Student: A phenylalanine near the start of the target's chain sits on a strand, surrounded by binder side chains. I'd like to understand the site around it. The target is a bacterial 4,5-DOPA extradiol dioxygenase.

Target sequence: MPAIFFGHGNPMNALAQNSYTEAWRKIGETVPRPRAVLAVSAHWYIPATAVTAMAEPRTIHDFGGFPQALFEFEYPAPGSPELAARVQDLLKPMEVVGDLRWGLDHGTWSVLCHVFPGADVPVVQLSMDETQPAALHFDLAKRLTPLRDEGVSRAWTEGRSRCSRSKSADSLS

Starting minibinder, 71 residues: QSPFSVSLRVFADSDEDVAAAEEFAAEIARRRKERGDEDDPDANRGVLVIMIGDEDVNVELLRASFERFEQ

Structure prediction before any mutation:
């Protein structure tokens, strides 16, 4: 699974059709459908490392001076308590807060509403810790690399020796 | 062998960034085809990691902090 950096631009991009939102839609159509999204948003910059642990994250409207239509925008993607727990496990022994109060901030949903317009891929947010240097977060990213490879593709490459048909169904190792 | 190892790319509000996004999507499609993943129902099981920057926020700090995902 790839890792992607987005500049979200203006939060009005959630309501727009332009060359940027079309490019984002194209990415969503091309990337293999993930089992979940882990989003690191610059807008969740707090004095702790936290993951959103709720099953139904709210759509956060954390801005002012925008049209009412933007304040009414909803991106009802499910959360993933399972992914949140997996992130906490991968980062042990680091203290990672399972947060139930945040949600999907406008940086996240203004991009994802074009990438996955059905709002049907689970989303978990991971904070940036404002008290920690880039080097810590670099180490976190290294520890989280297994998430990109986790799933049936890994299961299909290992431990499937029980398959009755294939000549190479037996795992050798 | 990881399913995908793709370089971190910065997508911003310019024509160059639109072209970069399209080239990135084409590269993903090419790698999937070469691996035979296009029709594999299990190819979509991983977690997609995204980083979201704002023009008013230090994009370089965010990039430097999570660059490890490219390795």
């Amino acid at each position: 699974m790839p890792a992607i950096f987005f500049g979200h631009g203006n939060p009005m991009n959630a309501l727009a059709q332009n060359s940027y939102t079309e490019a984002w839609r194209k990415i969503g159509e091309t990337v293999p459908r993930p089992r979940a999204v882990l989003a690191v948003s610059a807008h969740w910059y707090i004095p702790a490392t936290a993951v959103t642990a709720m099953a139904e994250p709210r759509t956060i409207h954390d801005f002012g001076g925008f049209p009412q239509a933007l304040f009414e925008f909803e991106y009802p993607a499910p959360g993933s308590p399972e992914l949140a727990a997996r992130v906490q496990d991968l980062l042990k022994p680091m203290e990672v807060v399972g947060d139930l109060r945040w949600g999907l901030d406008h940086g996240t949903w203004s991009v994802l509403c074009h990438v996955f317009p059905g709002a049907d891929v689970p989303v978990v947010q991971l904070s940036m810790d404002e008290t920690q240097p880039a080097a810590l977060h670099f180490d976190l990213a290294k520890r989280l690399t297994p998430l990109r490879d986790e799933g049936v593709s890994r299961a299909w490459t290992e431990g499937r020796s029980r398959c009755s048909r294939s000549k190479s169904a037996d795992s050798l190792s | 062998q990881s399913p995908f190892s793709v370089s971190l790319r910065v997508f911003a509000d310019s024509d160059e960034d639109v072209a970069a996004a399209e080239e990135f999507a084409a590269e993903i499609a090419r790698r999937r085809k070469e691996r035979g993943d296009e029709d594999d129902p299990d190819a979509n099981r991983g977690v997609l990691v995204i980083m979201i920057g704002d023009e008013d926020v230090n994009v370089e700090l965010l990039r430097a902090s999570f660059e490890r995902f490219e390795q």

Tutor: All structures and binding effects here are computed, not measured. The binder's second strand pairs with two target strands, while its two helices lie against neighbouring surfaces.

Student: How does the binder mutant with V6L and S65M compare with the starting design in affinity?

Tutor: It is predicted to outperform it. In a binder loop, V6 only grazes the target, whereas L6 makes backbone hydrogen bonds to target A3 and R148. On the second helix, M65 gives up serine's backbone bond to target F138, keeps H137 and reaches M128, plausibly burying more nonpolar surface. Either replacement could be responsible, and this mutant becomes the current lead.

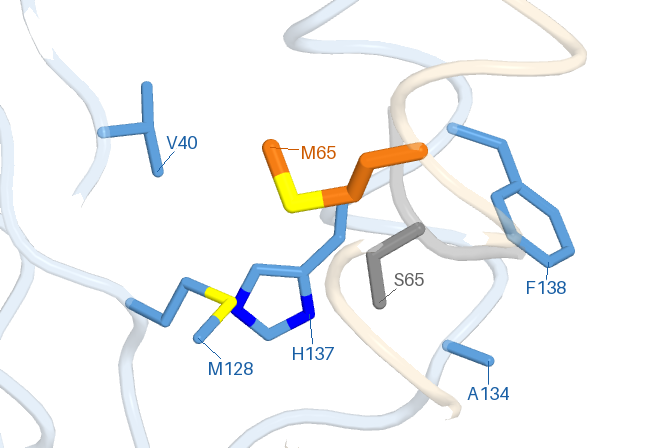
S65M, old side chain gray and new orange, with target V40, M128, A134, H137 and F138 in blue. These views use one predicted model apiece and draw its polar contacts as dashes; the text counts only contacts that most of the models share.

Student: So if I introduce G46L, G53L and D54T, does binding go down?

Tutor: Yes, predicted binding drops sharply. In the lead, loop residue G46 pairs with the backbone of target R35, strand residue G53 pairs with target F6 and H8, and D54 rests against that histidine. Leucine may not fit where these glycines sit, but the mutant cannot be placed reliably, so the cause is uncertain.

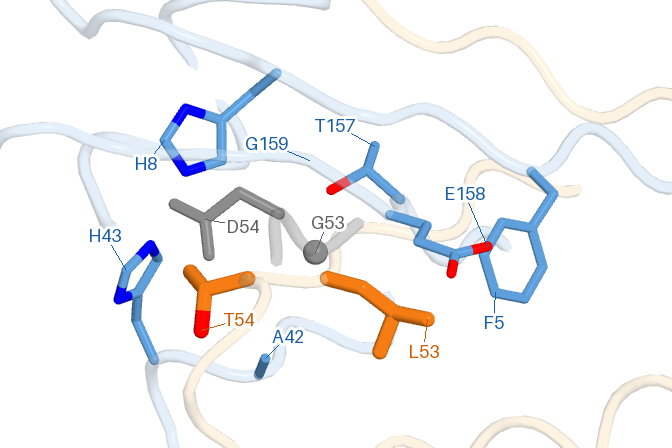
G53L and D54T near target F5, H8, A42 and H43.

Student: Is N44V with N58I an upgrade over the current lead?

Tutor: No, it's a large predicted downgrade. Both asparagines lie in binder loops: N44 touches target M1 and P32, while N58 hydrogen-bonds to the backbone of target A42 and contacts Y45 and M128. These loops may prefer polar residues, though there is no trustworthy mutant complex to inspect.

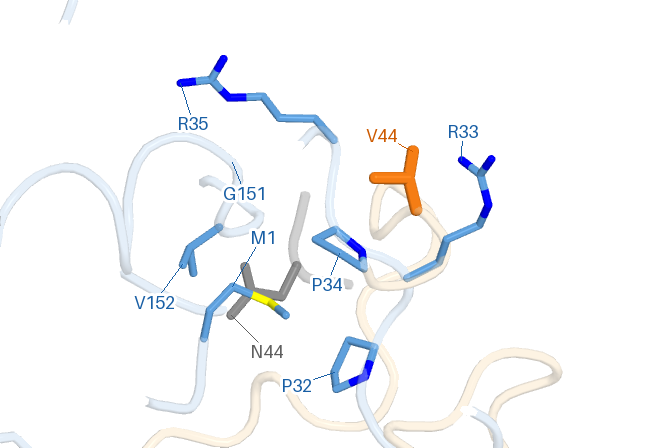
N44V, overlaid on the earlier design's pose, near target M1, P32 and R33.

Student: If we make R68G, do we lose affinity?

Tutor: No, we are predicted to gain it. On the second helix, R68 leans on target F138 but brings its positive charge close to target K142. Glycine makes little contact, so relief of that repulsion is the likely benefit. This becomes the current lead.

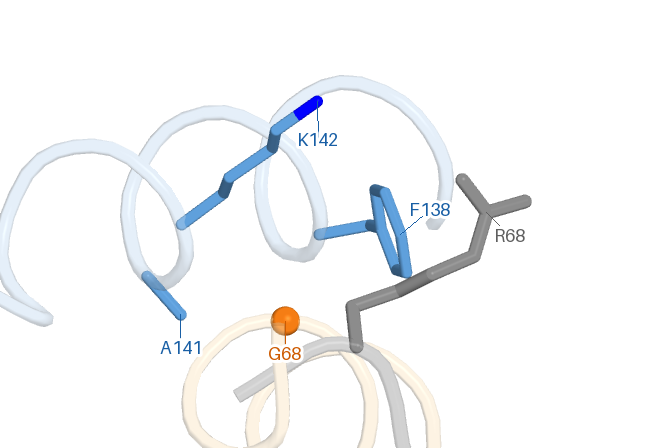
R68G beside target F138, A141 and K142.

Student: Is binding preserved, improved or reduced following N58W?

Tutor: Reduced, in the prediction. Tryptophan still touches target Y45 and M128 but lacks the hydrogen bond to A42. Packing on target V40 and L38 also thins, suggesting that the bulky ring disturbs the surrounding fit. N58 stays.

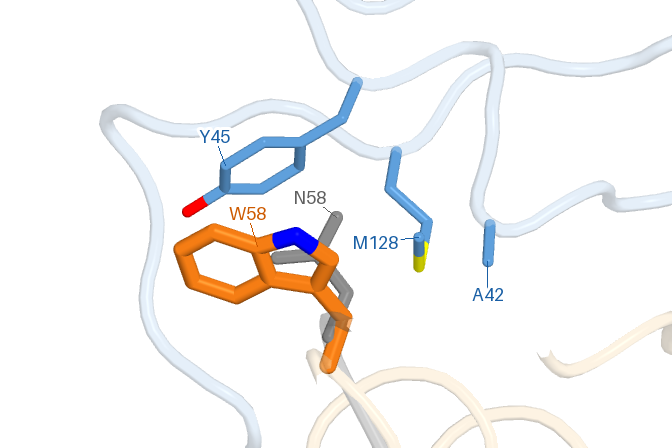
N58W with target A42, Y45 and M128.

Student: How does A25V compare with the current lead?

Tutor: Its predicted affinity matches closely. On the first helix, alanine touches target T30, and valine adds K26 and I27. The extra contact brings no evident benefit, so the lead is unchanged.

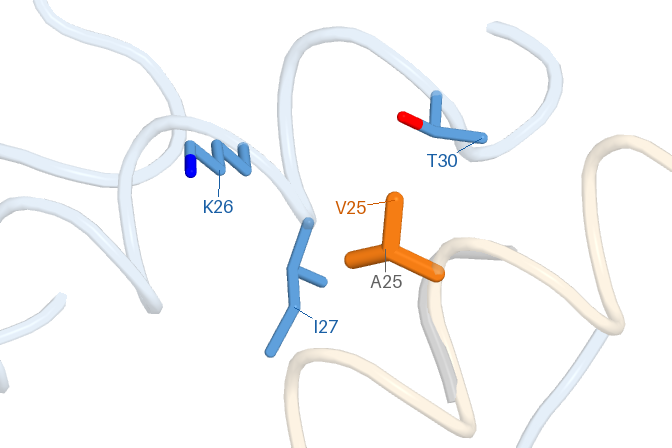
A25V facing target K26, I27 and T30.

Student: If I introduce R9Q and P41N, does binding go down?

Tutor: No, it is expected to hold steady. R9, on the first strand, lies against target F5, and loop residue P41 brushes target R33. Neither new residue keeps a lasting contact, so those interactions seem dispensable. Neither replacement is kept.

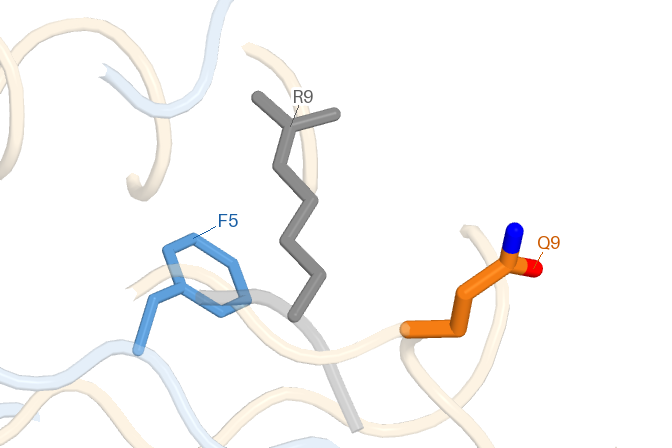
R9Q beside target F5.

Student: Is the combination of F4Y, N58D and F66V an upgrade?

Tutor: No, it's a predicted sideways move, and the lead stands. Loop residue Y4 adds target M1 to its P2 and P32 contacts but loses a backbone bond to R148. D58 loses the bond to target A42 and only skims Y45. On the second helix, V66 retains target F5 while releasing A3 and I4. These losses may be cheap, or offset by gains.

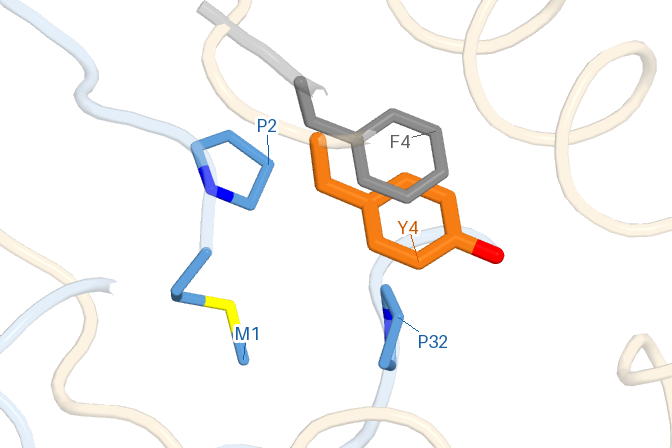
F4Y with target M1, P2 and P32.

Student: If we make A29M and E60N, do we lose affinity?

Tutor: No, computed affinity is kept. On the first helix, M29 settles against target T30, which alanine hardly reaches. On the second, E60 has no stable partner and N60 merely grazes target A134. Both positions look peripheral, and the lead stays.

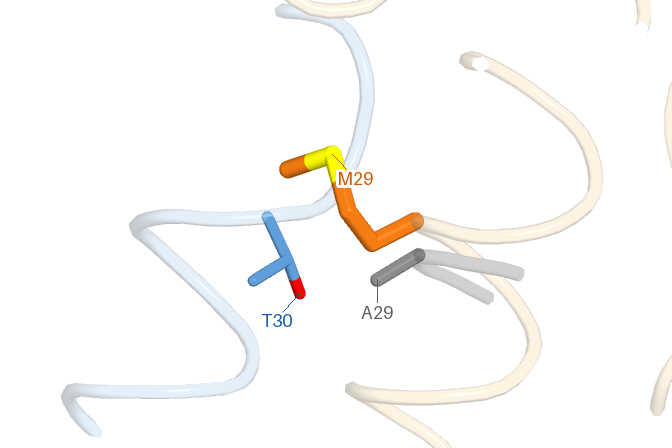
A29M next to target T30.

Student: Is binding preserved, improved or reduced following F4Y with A21M?

Tutor: Improved, by prediction, and both enter the current lead. On the first helix, A21 scarcely reaches the target, while M21 nestles among target Y20, A23, W24 and I27. Y4 keeps target P32 but loses P2 and the backbone bond to R148. Methionine filling a hydrophobic patch is an attractive explanation, though neither replacement appears alone.

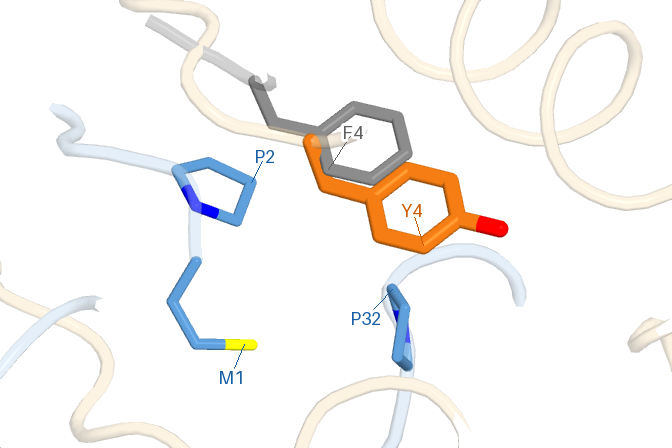
F4Y beside target M1, P2 and P32.

Student: How does the mutant with A12L and I28L compare with the current lead?

Tutor: It is a close match in modelled affinity and isn't adopted. Loop residue L12 loses alanine's contact with target Y20, while L28, on the first helix, extends from target T30 to P2 and V31. The effects may cancel, or both may be small.

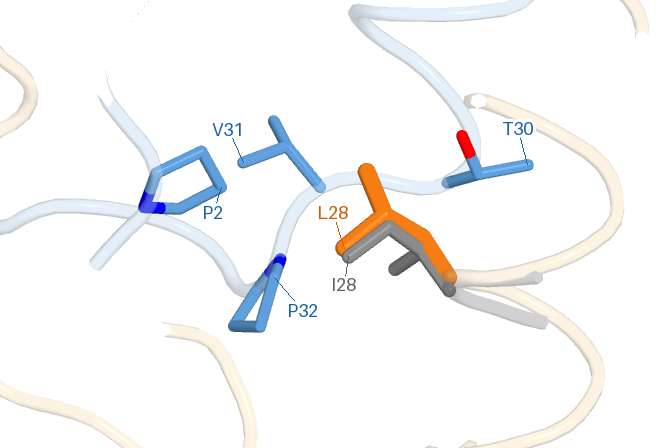
I28L among target P2, T30, V31 and P32.

Student: So if I introduce M51L, does binding go down?

Tutor: No, predicted binding holds steady. Leucine preserves the second strand's backbone bonds to target I4 and F6 and its contact with F5, losing only V40. Either nonpolar side chain seems adequate, and the lead is unchanged.

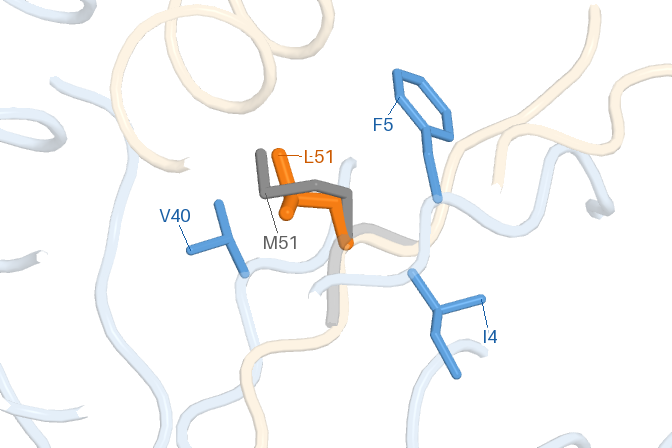
M51L with target I4, F5 and V40.

Student: Is combining F11V, N44D and M51L an upgrade?

Tutor: Yes, it's a predicted upgrade, and all three join the current lead. Loop residue V11 largely gives up phenylalanine's contact with target F5. D44 keeps target M1 and P32, loses V152 and adds a hydrogen bond to the M1 backbone. L51 makes the same contacts as methionine here. Since M51L alone is neutral, the gain probably involves the other replacements or the combination.

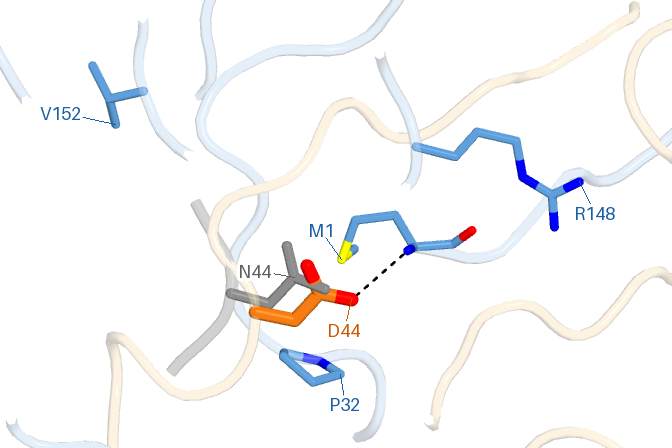
N44D near target M1, P32, R148 and V152.

Student: If we make R45L and M65Q, do we lose affinity?

Tutor: Yes, predicted affinity falls steeply, and the binder sits differently. In the lead, loop residue R45 hydrogen-bonds to target R33, P34 and R35, while M65 lies against target V40, L126 and H137. In the mutant, L45 ends up by target H8 and A42, and Q65 near target T30. Losing either anchor could explain the shift, so both originals stay.

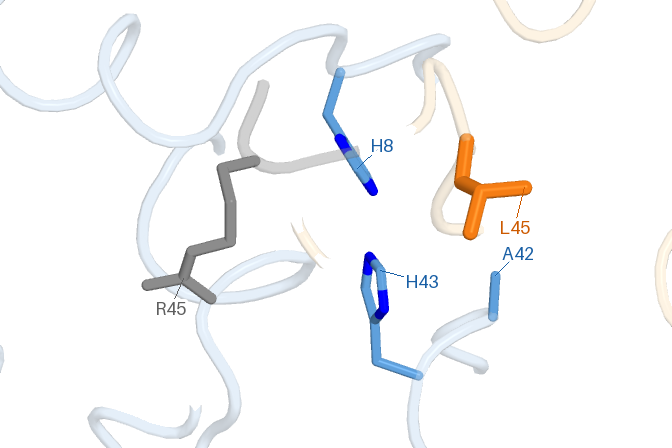
R45L, with the two binders superimposed, near target H8, A42 and H43.

Student: Is binding preserved, improved or reduced following D15Y and I28M?

Tutor: Reduced, as modelled, so the lead stands. Both sit on the first helix. D15 brushes target Y20, whereas Y15 finds no steady partner, and M28 adds target P32 to T30 and V31. Elsewhere, binder L6 and R45 lose hydrogen bonds to target R148 and P34. That may matter, as the local contacts don't explain the decline.

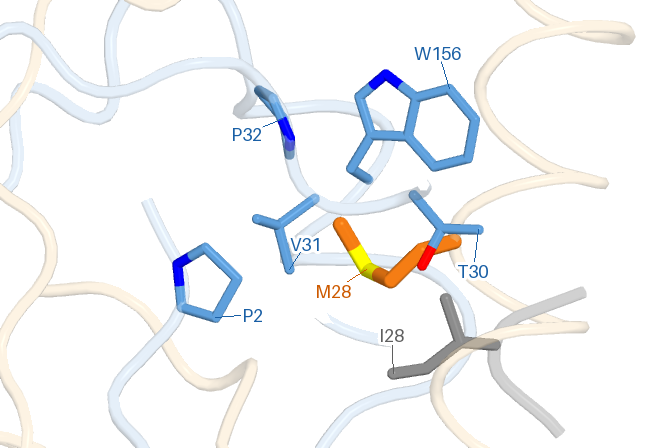
I28M among target P2, T30, V31, P32 and W156.

Student: How does L61R with M65Q compare with the current lead?

Tutor: It falls far short in predicted affinity, and the binder again shifts. On the second helix, L61 covers target M128 and H137, but R61 holds no stable contact, and Q65 leaves methionine's patch. Polar side chains probably suit this largely nonpolar surface poorly. Both mutants containing M65Q fare badly, which casts suspicion on it without isolating it.

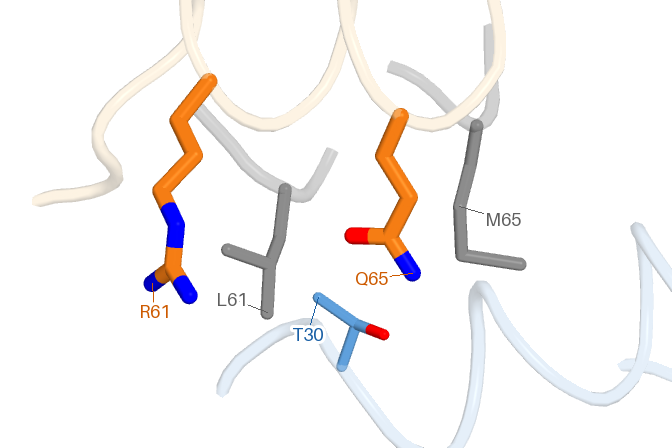
M65Q and L61R, with the two binders superimposed, shown with target T30.

Student: Which design ranks best overall?

Tutor: The one carrying F4Y, V6L, F11V, A21M, N44D, M51L, S65M and R68G, which is predicted to bind far better than the start.

Its sequence: QSPYSLSLRVVADSDEDVAAMEEFAAEIARRRKERGDEDDPDADRGVLVILIGDEDVNVELLRAMFEGFEQ

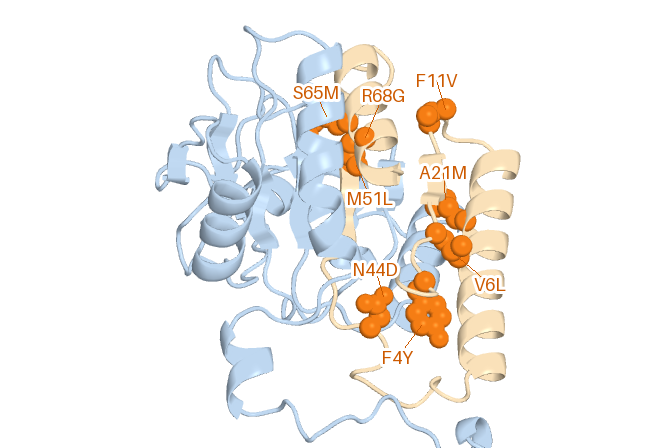
The whole final complex, target pale blue and binder pale orange, with side chains that differ from the start as orange spheres.

Student: What does this target want from a binder?

Tutor: The predictions favor a core of backbone pairing. Binder residues 46 to 53 run between target segments 2 to 9 and 35 to 42, with nonpolar side chains in the middle and glycine at each end. Binder L6, L8 and V10 add pairing along target A3 to G7, and binder L51, L62 and F66 surround target F5.

Around that core, the favored designs place methionine at binder position 21 against target Y20, W24 and I27, and hydrophobic residues at binder 61 and 65 by target H137. In the binder's loops they have aspartate at 44, arginine at 45 and a small polar residue at 58. Extra bulk at binder 25 or 29 appears to add little.

The predictions argue against positive charge at binder 68, beside target K142, and a bulky hydrophobe at binder 58. With less certainty, because those replacements come in groups, they also discourage enlarging the binder's glycines at 46 and 53 or making 61 and 65 polar.